# Reading a minibinder's interface with a DUF4406 protein

The surface this binder covers belongs to a DUF4406 domain-containing protein from Bacillota. It spans two helical stretches and their adjoining loops, mixing methionines and other nonpolar side chains with charged residues and exposed backbone groups. The binder, 83 residues long, meets it mainly with its second and third helices.

Target sequence: MRIYISGAITGTNDYMQRFLKAEETLKNDYSVVNPAVVCSMLPINFTHSEYMDVCLVLLEKCDSIYMLKGWETSKGANIELTYAKNRKMNILYEENEDER

Starting binder: HLSPEEREALREAYREALPKLRAQAEALRDVLDRTERRYMRTWLRRLEAAIETGDLEDAERNHNLASNMVAFGIEKAEKLAAQ

All structures and binding effects here come from computational prediction, and none was measured in a laboratory.

Each step makes one mutation in the binder and compares the result with the reference, meaning the best design so far. The starting binder is the first reference.

## Step 1: E36I

Does E36I weaken or strengthen the binder's grip on the target?

Prediction: It weakens it greatly, and the reference stays.

E36, in helix 2, lies near the target's E24, which is also negative. Isoleucine removes that pairing but finds no lasting contact. Elsewhere, binder W43 leaves target M41, and binder N68 loses target D14 and its hydrogen bond to the M16 backbone. The mutation may disturb how the binder sits, outweighing any relief from repulsion.

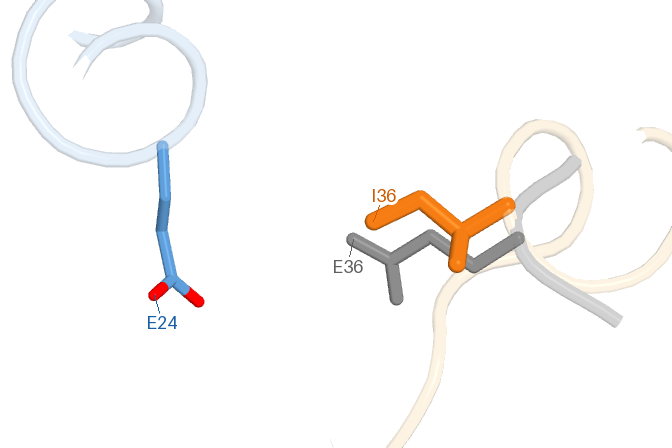
E36I beside target E24, with the old side chain gray, the new one orange and target residues blue. Only one of the repeated predictions is pictured each time, with dashes for its possible hydrogen bonds; some don't hold up in repeat predictions, and the text doesn't count them.

## Step 2: R29H

What does R29H do to the interaction with the target?

Prediction: Nothing notable; the interaction holds, and the reference is unchanged.

Neither arginine nor histidine at this helix 1 position makes steady contact with the target, which probably explains why size and charge matter little here.

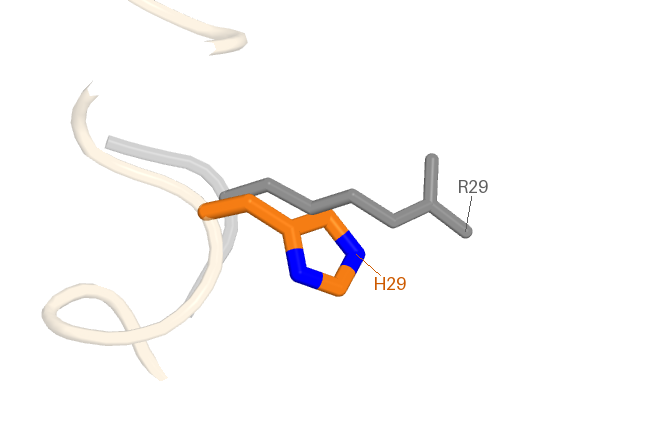
R29H, with no target residue near enough to draw.

## Step 3: D58L

What is the effect of D58L on binding?

Prediction: Negative. The reference keeps D58.

This helix 3 aspartate only grazes the target's I44. Leucine rests against I44, a reasonable nonpolar match, but binder R61 loses its hydrogen bond to the backbone of target L42. One possibility is that the aspartate helps position the nearby arginine.

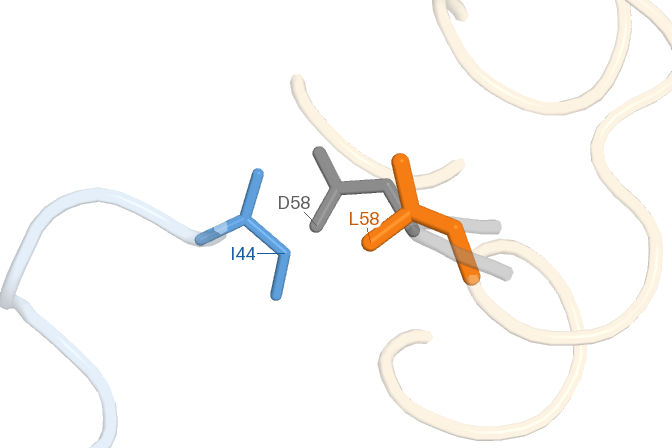
D58L beside target I44.

## Step 4: R61M

Is R61M likely to hurt the interaction with the target?

Prediction: Yes, severely, so it is not kept.

From helix 3, R61 donates hydrogen bonds to the backbone of target C39, S40 and L42 and leans on S40 and I44. Methionine's side chain cannot donate such bonds, a plausible cause of the loss. The variant cannot be placed reliably on the target, so its own contacts are unknown.

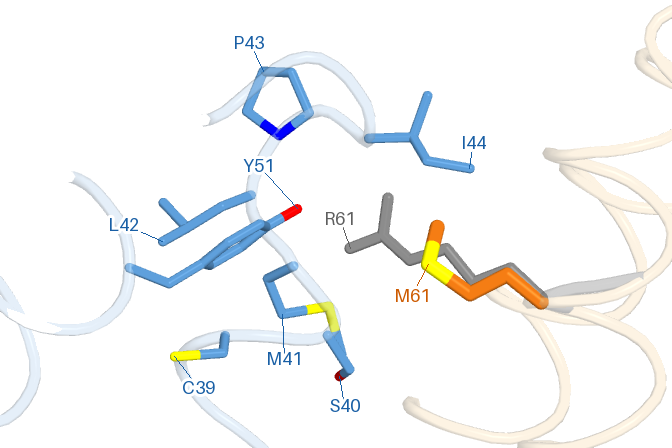
R61M laid onto the earlier design's pose, near target C39, S40, L42 and I44.

## Step 5: E75M

Does E75M make this a weaker binder?

Prediction: Not weaker, just about equivalent. The reference stays.

E75, in helix 3, lies against the target's K21 and forms a salt bridge with it. Methionine keeps the touch without the charge, while binder A71 loses target Q17. The salt bridge appears dispensable when a long side chain still reaches the lysine.

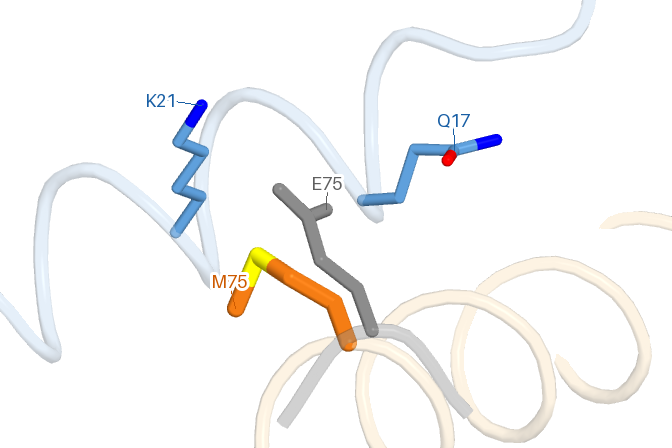
E75M near target Q17 and K21.

## Step 6: E75T

Were the binder to carry E75T, how would it fare?

Prediction: Likely worse than the reference, which keeps E75.

Short, branched threonine loses both the salt bridge and the packing with target K21. Since methionine is tolerated, reach probably matters more than charge. Threonine is also less suited to a helix.

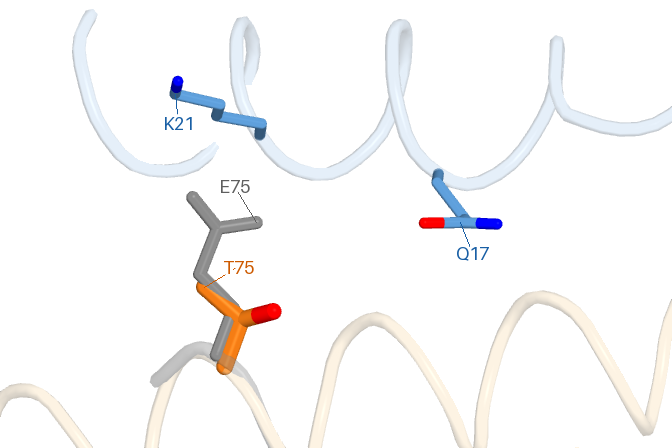
E75T near target Q17 and K21.

## Step 7: F72W

Does F72W strengthen or weaken the grip?

Prediction: It weakens it, and F72 stays.

F72 extends from helix 3 onto the target's L20, K21 and E24. Tryptophan touches the same residues, but binder A71 loses target Q17, and binder K76 moves away from target K27 and loses its salt bridge to E24. The larger ring may be displacing its neighbors.

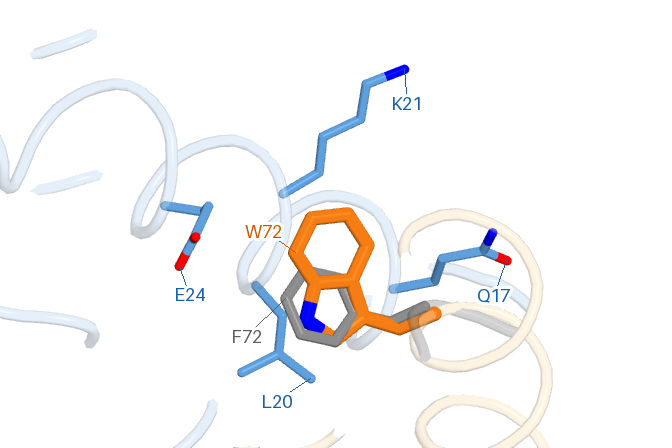
F72W among target Q17, L20, K21 and E24.

## Step 8: K79R

What does K79R do to the interaction?

Prediction: It tightens it, and this design becomes the reference.

K79, late in helix 3, has no lasting target contact. Arginine forms a salt bridge with target E24, though it also approaches the positive K21. Its longer reach and broad charged tip probably suit the glutamate.

Elsewhere, binder Y39 trades target M41 for L20, binder E36 is no longer close to target E24, and binder A71 loses target Q17. These shifts may also shape the result.

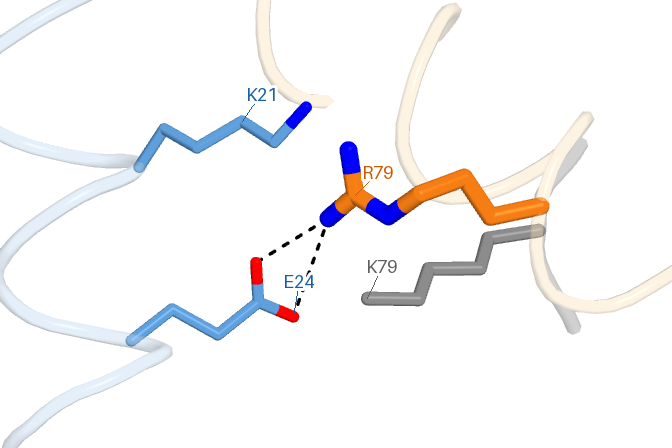
K79R near target K21 and E24.

## Step 9: N68Q

What is the effect of N68Q on binding?

Prediction: Positive. The reference now carries K79R+N68Q.

N68, in helix 3, hydrogen-bonds to the backbone of target N13, M16 and Q17 and touches D14 and M16. Glutamine, one carbon longer, bonds to the backbone of Y15 and M16 and lies against D14, M16 and Q17. The extra length may seat the amide better where the target's loop enters a helix.

Binder Y39 gains target E23 and binder A71 regains target Q17. Meanwhile, binder E36 nears target E24 again, and binder D58 and F72 lose target I44 and E24, respectively.

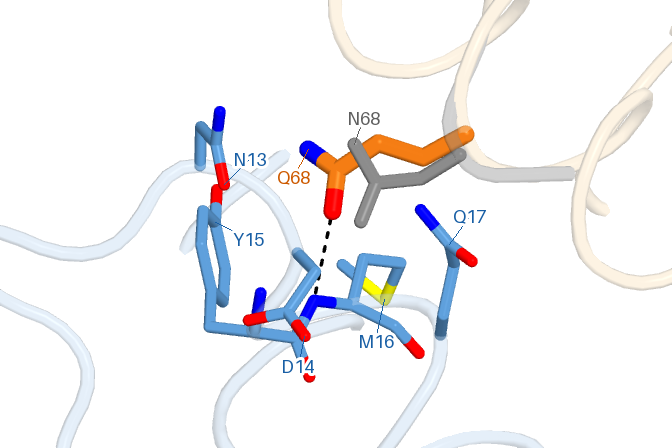
N68Q beside target N13, D14, Y15, M16 and Q17.

## Step 10: Y39W

Is Y39W likely to harm the interaction?

Prediction: Yes, badly. The reference keeps Y39.

In the reference, this helix 2 tyrosine touches target L20, E23 and V37 and hydrogen-bonds to E23. Tryptophan keeps L20 and V37 and adds M41, but loses E23 entirely. Binder W43 gains packing with target S40, and binder E36 moves away from target E24. These changes apparently cannot replace a hydroxyl placed to meet the glutamate.

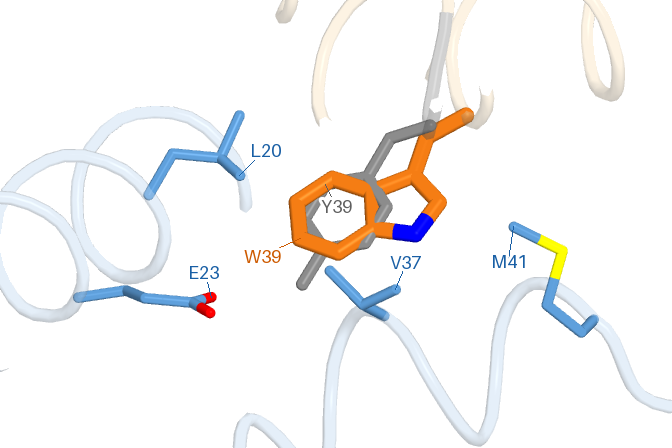
Y39W among target L20, E23, V37 and M41.

## Step 11: F72V

Would F72V make this a weaker binder?

Prediction: Yes, a much weaker one, so it is set aside.

F72 now covers target L20 and K21. Valine touches Q17 and L20 but misses K21, and is probably too small to replace the ring. The loss comes even though binder Q68 gains a hydrogen bond to the target's Q17 backbone, binder K76 bridges to target E24, and binder R79 moves away from target K21.

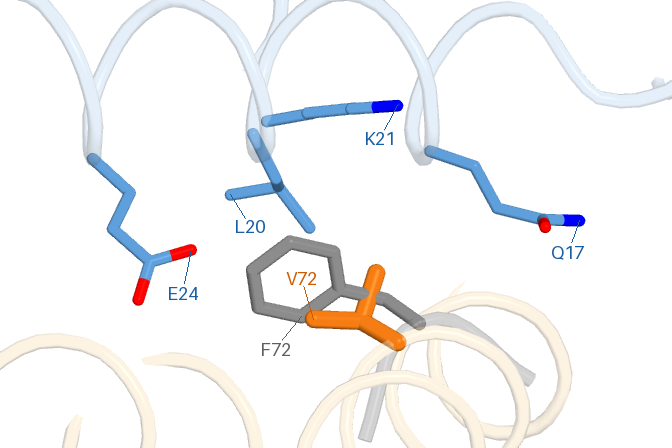
F72V among target Q17, L20, K21 and E24.

## Step 12: F72L

How would a binder carrying F72L fare against the target?

Prediction: Likely far worse than the reference, which stays.

Leucine reaches target L20 and K21, just as phenylalanine does. Binder Q68 again bonds to the target's Q17 backbone, and binder K76 trades packing for a salt bridge with target E24. However, binder Y39 loses packing with target E23, and binder A71 loses target Q17. Touching the same partners seems insufficient, perhaps because the flat ring also sets how the surfaces meet.

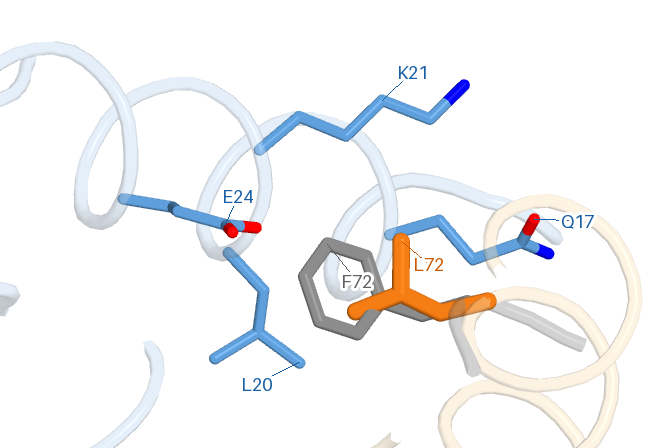
F72L among target Q17, L20, K21 and E24.

## Step 13: R46N

Does R46N weaken or strengthen the binder's hold?

Prediction: It strengthens it. The reference becomes K79R+N68Q+R46N.

R46, in helix 2, rests against target M41 and hydrogen-bonds to its backbone. The shorter, neutral asparagine makes no steady target contact, so the contacts do not explain the gain. Holding a long, flexible arginine there may cost more than it returns.

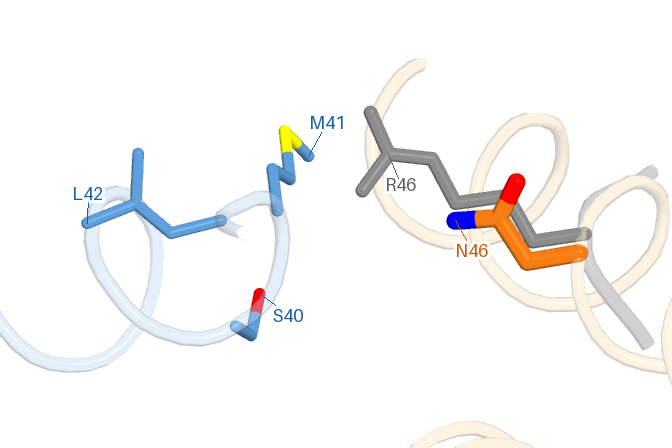
R46N near target S40, M41 and L42.

## Step 14: Y39F

What does Y39F do to the interaction?

Prediction: It loosens it greatly, and Y39 stays.

Without the hydroxyl, the ring loses target E23 and L20 and lies against V37 and M41. Binder W43 gains packing with target S40, and binder E75 bridges to target K21, without making up the loss. Both phenylalanine and tryptophan forfeit the E23 hydrogen bond, which suggests that it anchors the tyrosine.

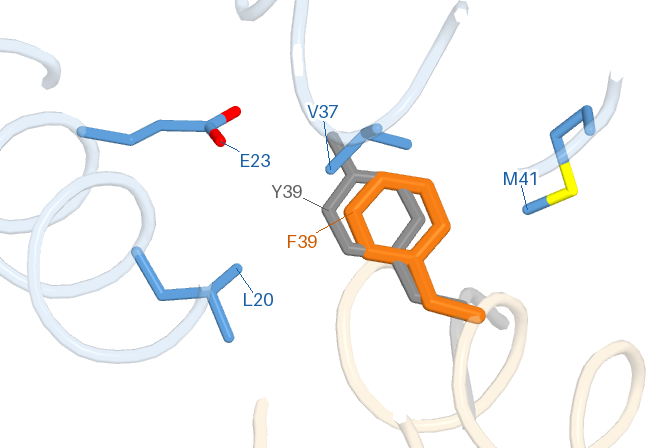
Y39F among target L20, E23, V37 and M41.

## Step 15: E57D

How does E57D affect binding?

Prediction: Neutral. The reference is unchanged.

Glutamate and aspartate at this helix 3 position both just brush the target's I44. Shortening a peripheral side chain while keeping its charge seems to matter little.

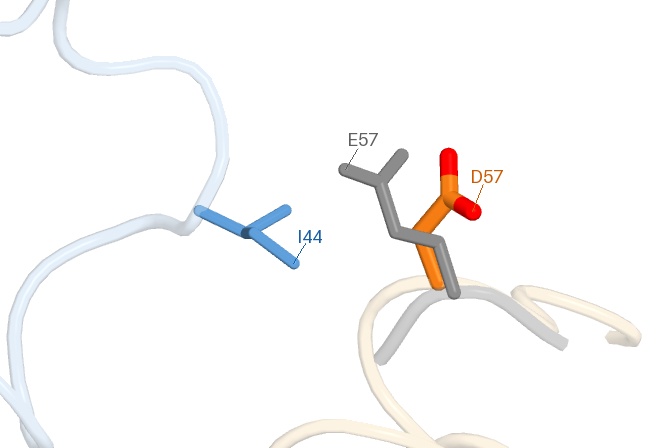
E57D near target I44.

## Step 16: W43F

Is W43F likely to hurt the interaction?

Prediction: Yes, and by a lot. W43 is retained.

This helix 2 tryptophan lies against target M16 and hydrogen-bonds to S40. Phenylalanine touches S40 but misses M16 and has no ring NH to donate. The loss, despite a salt bridge gained between binder E75 and target K21, could reflect size, hydrogen bonding or both.

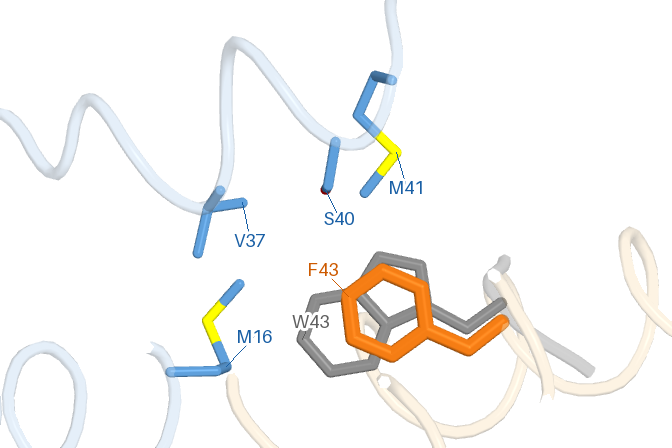
W43F among target M16, V37, S40 and M41.

## Step 17: R61L

Does R61L leave this a weaker binder?

Prediction: Yes, a weaker one, so the reference stays.

R61 now hydrogen-bonds to the backbone of target L42 and touches I44. Leucine preserves the I44 contact but cannot make the bond, suggesting that nonpolar contact alone is not enough along this loop.

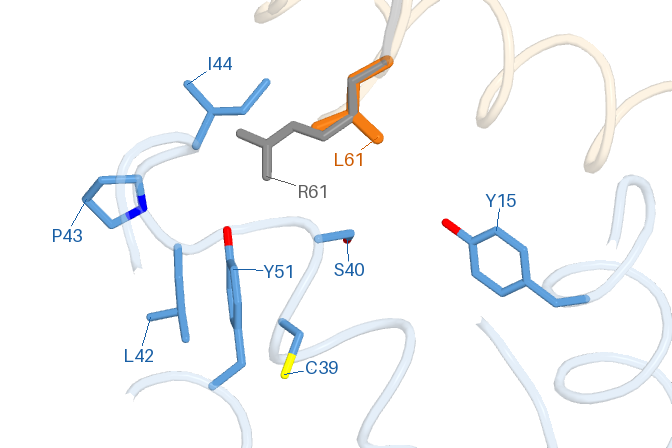
R61L near target C39, S40, L42 and I44.

## Step 18: R61M

Were the current reference to carry R61M, how would it fare?

Prediction: Likely worse, so R61 stays.

Like leucine, methionine keeps target I44 and gives up the L42 backbone bond. The penalty is milder than in step 4, and this time the binder has a defined pose. The three mutations adopted since then may help hold it in place, and the arginine now has fewer bonds to lose.

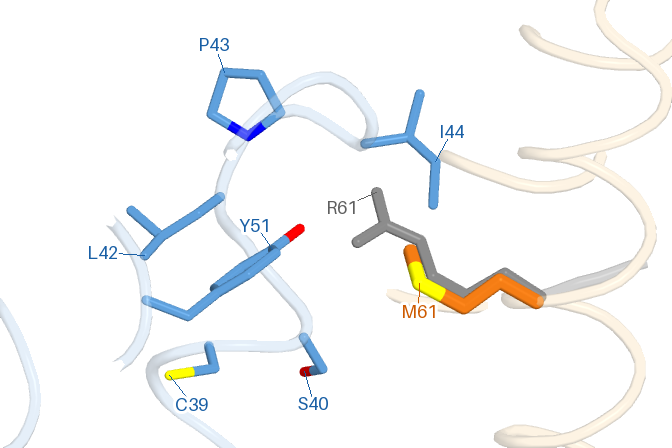
R61M near target C39, S40, L42 and I44.

## Step 19: F72M

Does F72M strengthen or weaken the grip?

Prediction: It weakens it sharply and is not kept.

Methionine holds target L20 but loses K21, and binder Y39 loses packing with target E23. Salt bridges appear from binder E75 and K76 to target K21 and E24, respectively, without rescuing the design. With valine, leucine and tryptophan also falling short, the size and flat shape of phenylalanine seem to fit best.

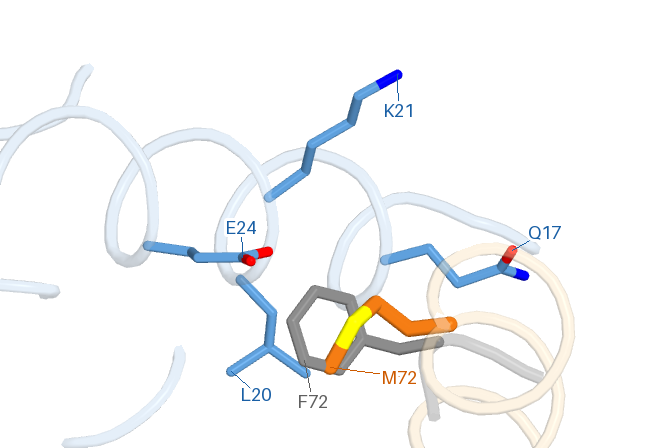
F72M among target Q17, L20, K21 and E24.

## The design with K79R+N68Q+R46N

The best design overall carries these three mutations. It is predicted to bind far better than the starting binder, and its interface is modelled with confidence.

Final binder: HLSPEEREALREAYREALPKLRAQAEALRDVLDRTERRYMRTWLRNLEAAIETGDLEDAERNHNLASQMVAFGIEKAERLAAQ

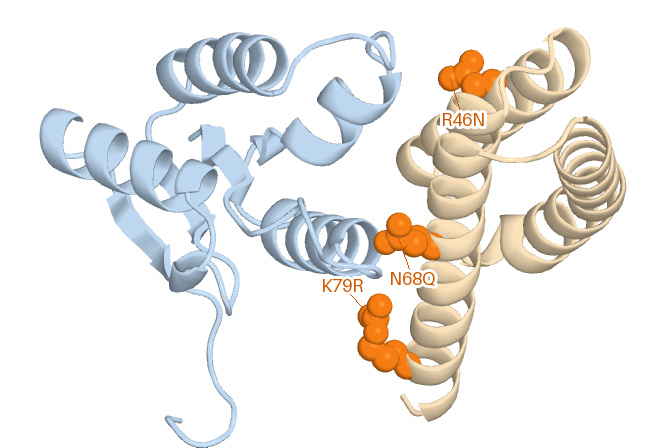
The whole final complex, with the target pale blue, the binder pale orange and the side chains that differ from the start as orange spheres.

## What this target wants from a binder

The predictions favor three specific aromatic side chains in the binder. Y39 covers target L20 and V37 while offering a hydroxyl to E23. W43 touches target M16 and hydrogen-bonds to S40. F72 spans target L20 and K21. Binder T42, L65, M69 and A71 add packing, and binder D33 pairs with target K27, though none of these is tested by mutation.

Around this core, the predictions favor polar side chains with enough reach: glutamine at 68 for the target's Y15 and M16 backbone, arginine at 61 for its L42 backbone, and arginine at 79 for its E24. Position 75 accepts glutamate or methionine, and position 46 does better with asparagine than arginine. Positions 29 and 57 tolerate the changes tried.

The predictions argue against swapping the aromatic residues even for close relatives, shortening position 75 to threonine, or putting the nonpolar replacements tried at 36, 58 and 61. Removing a like-charge pair or adding a contact does not by itself improve predicted binding, so each mutation is best judged together with what it changes around it.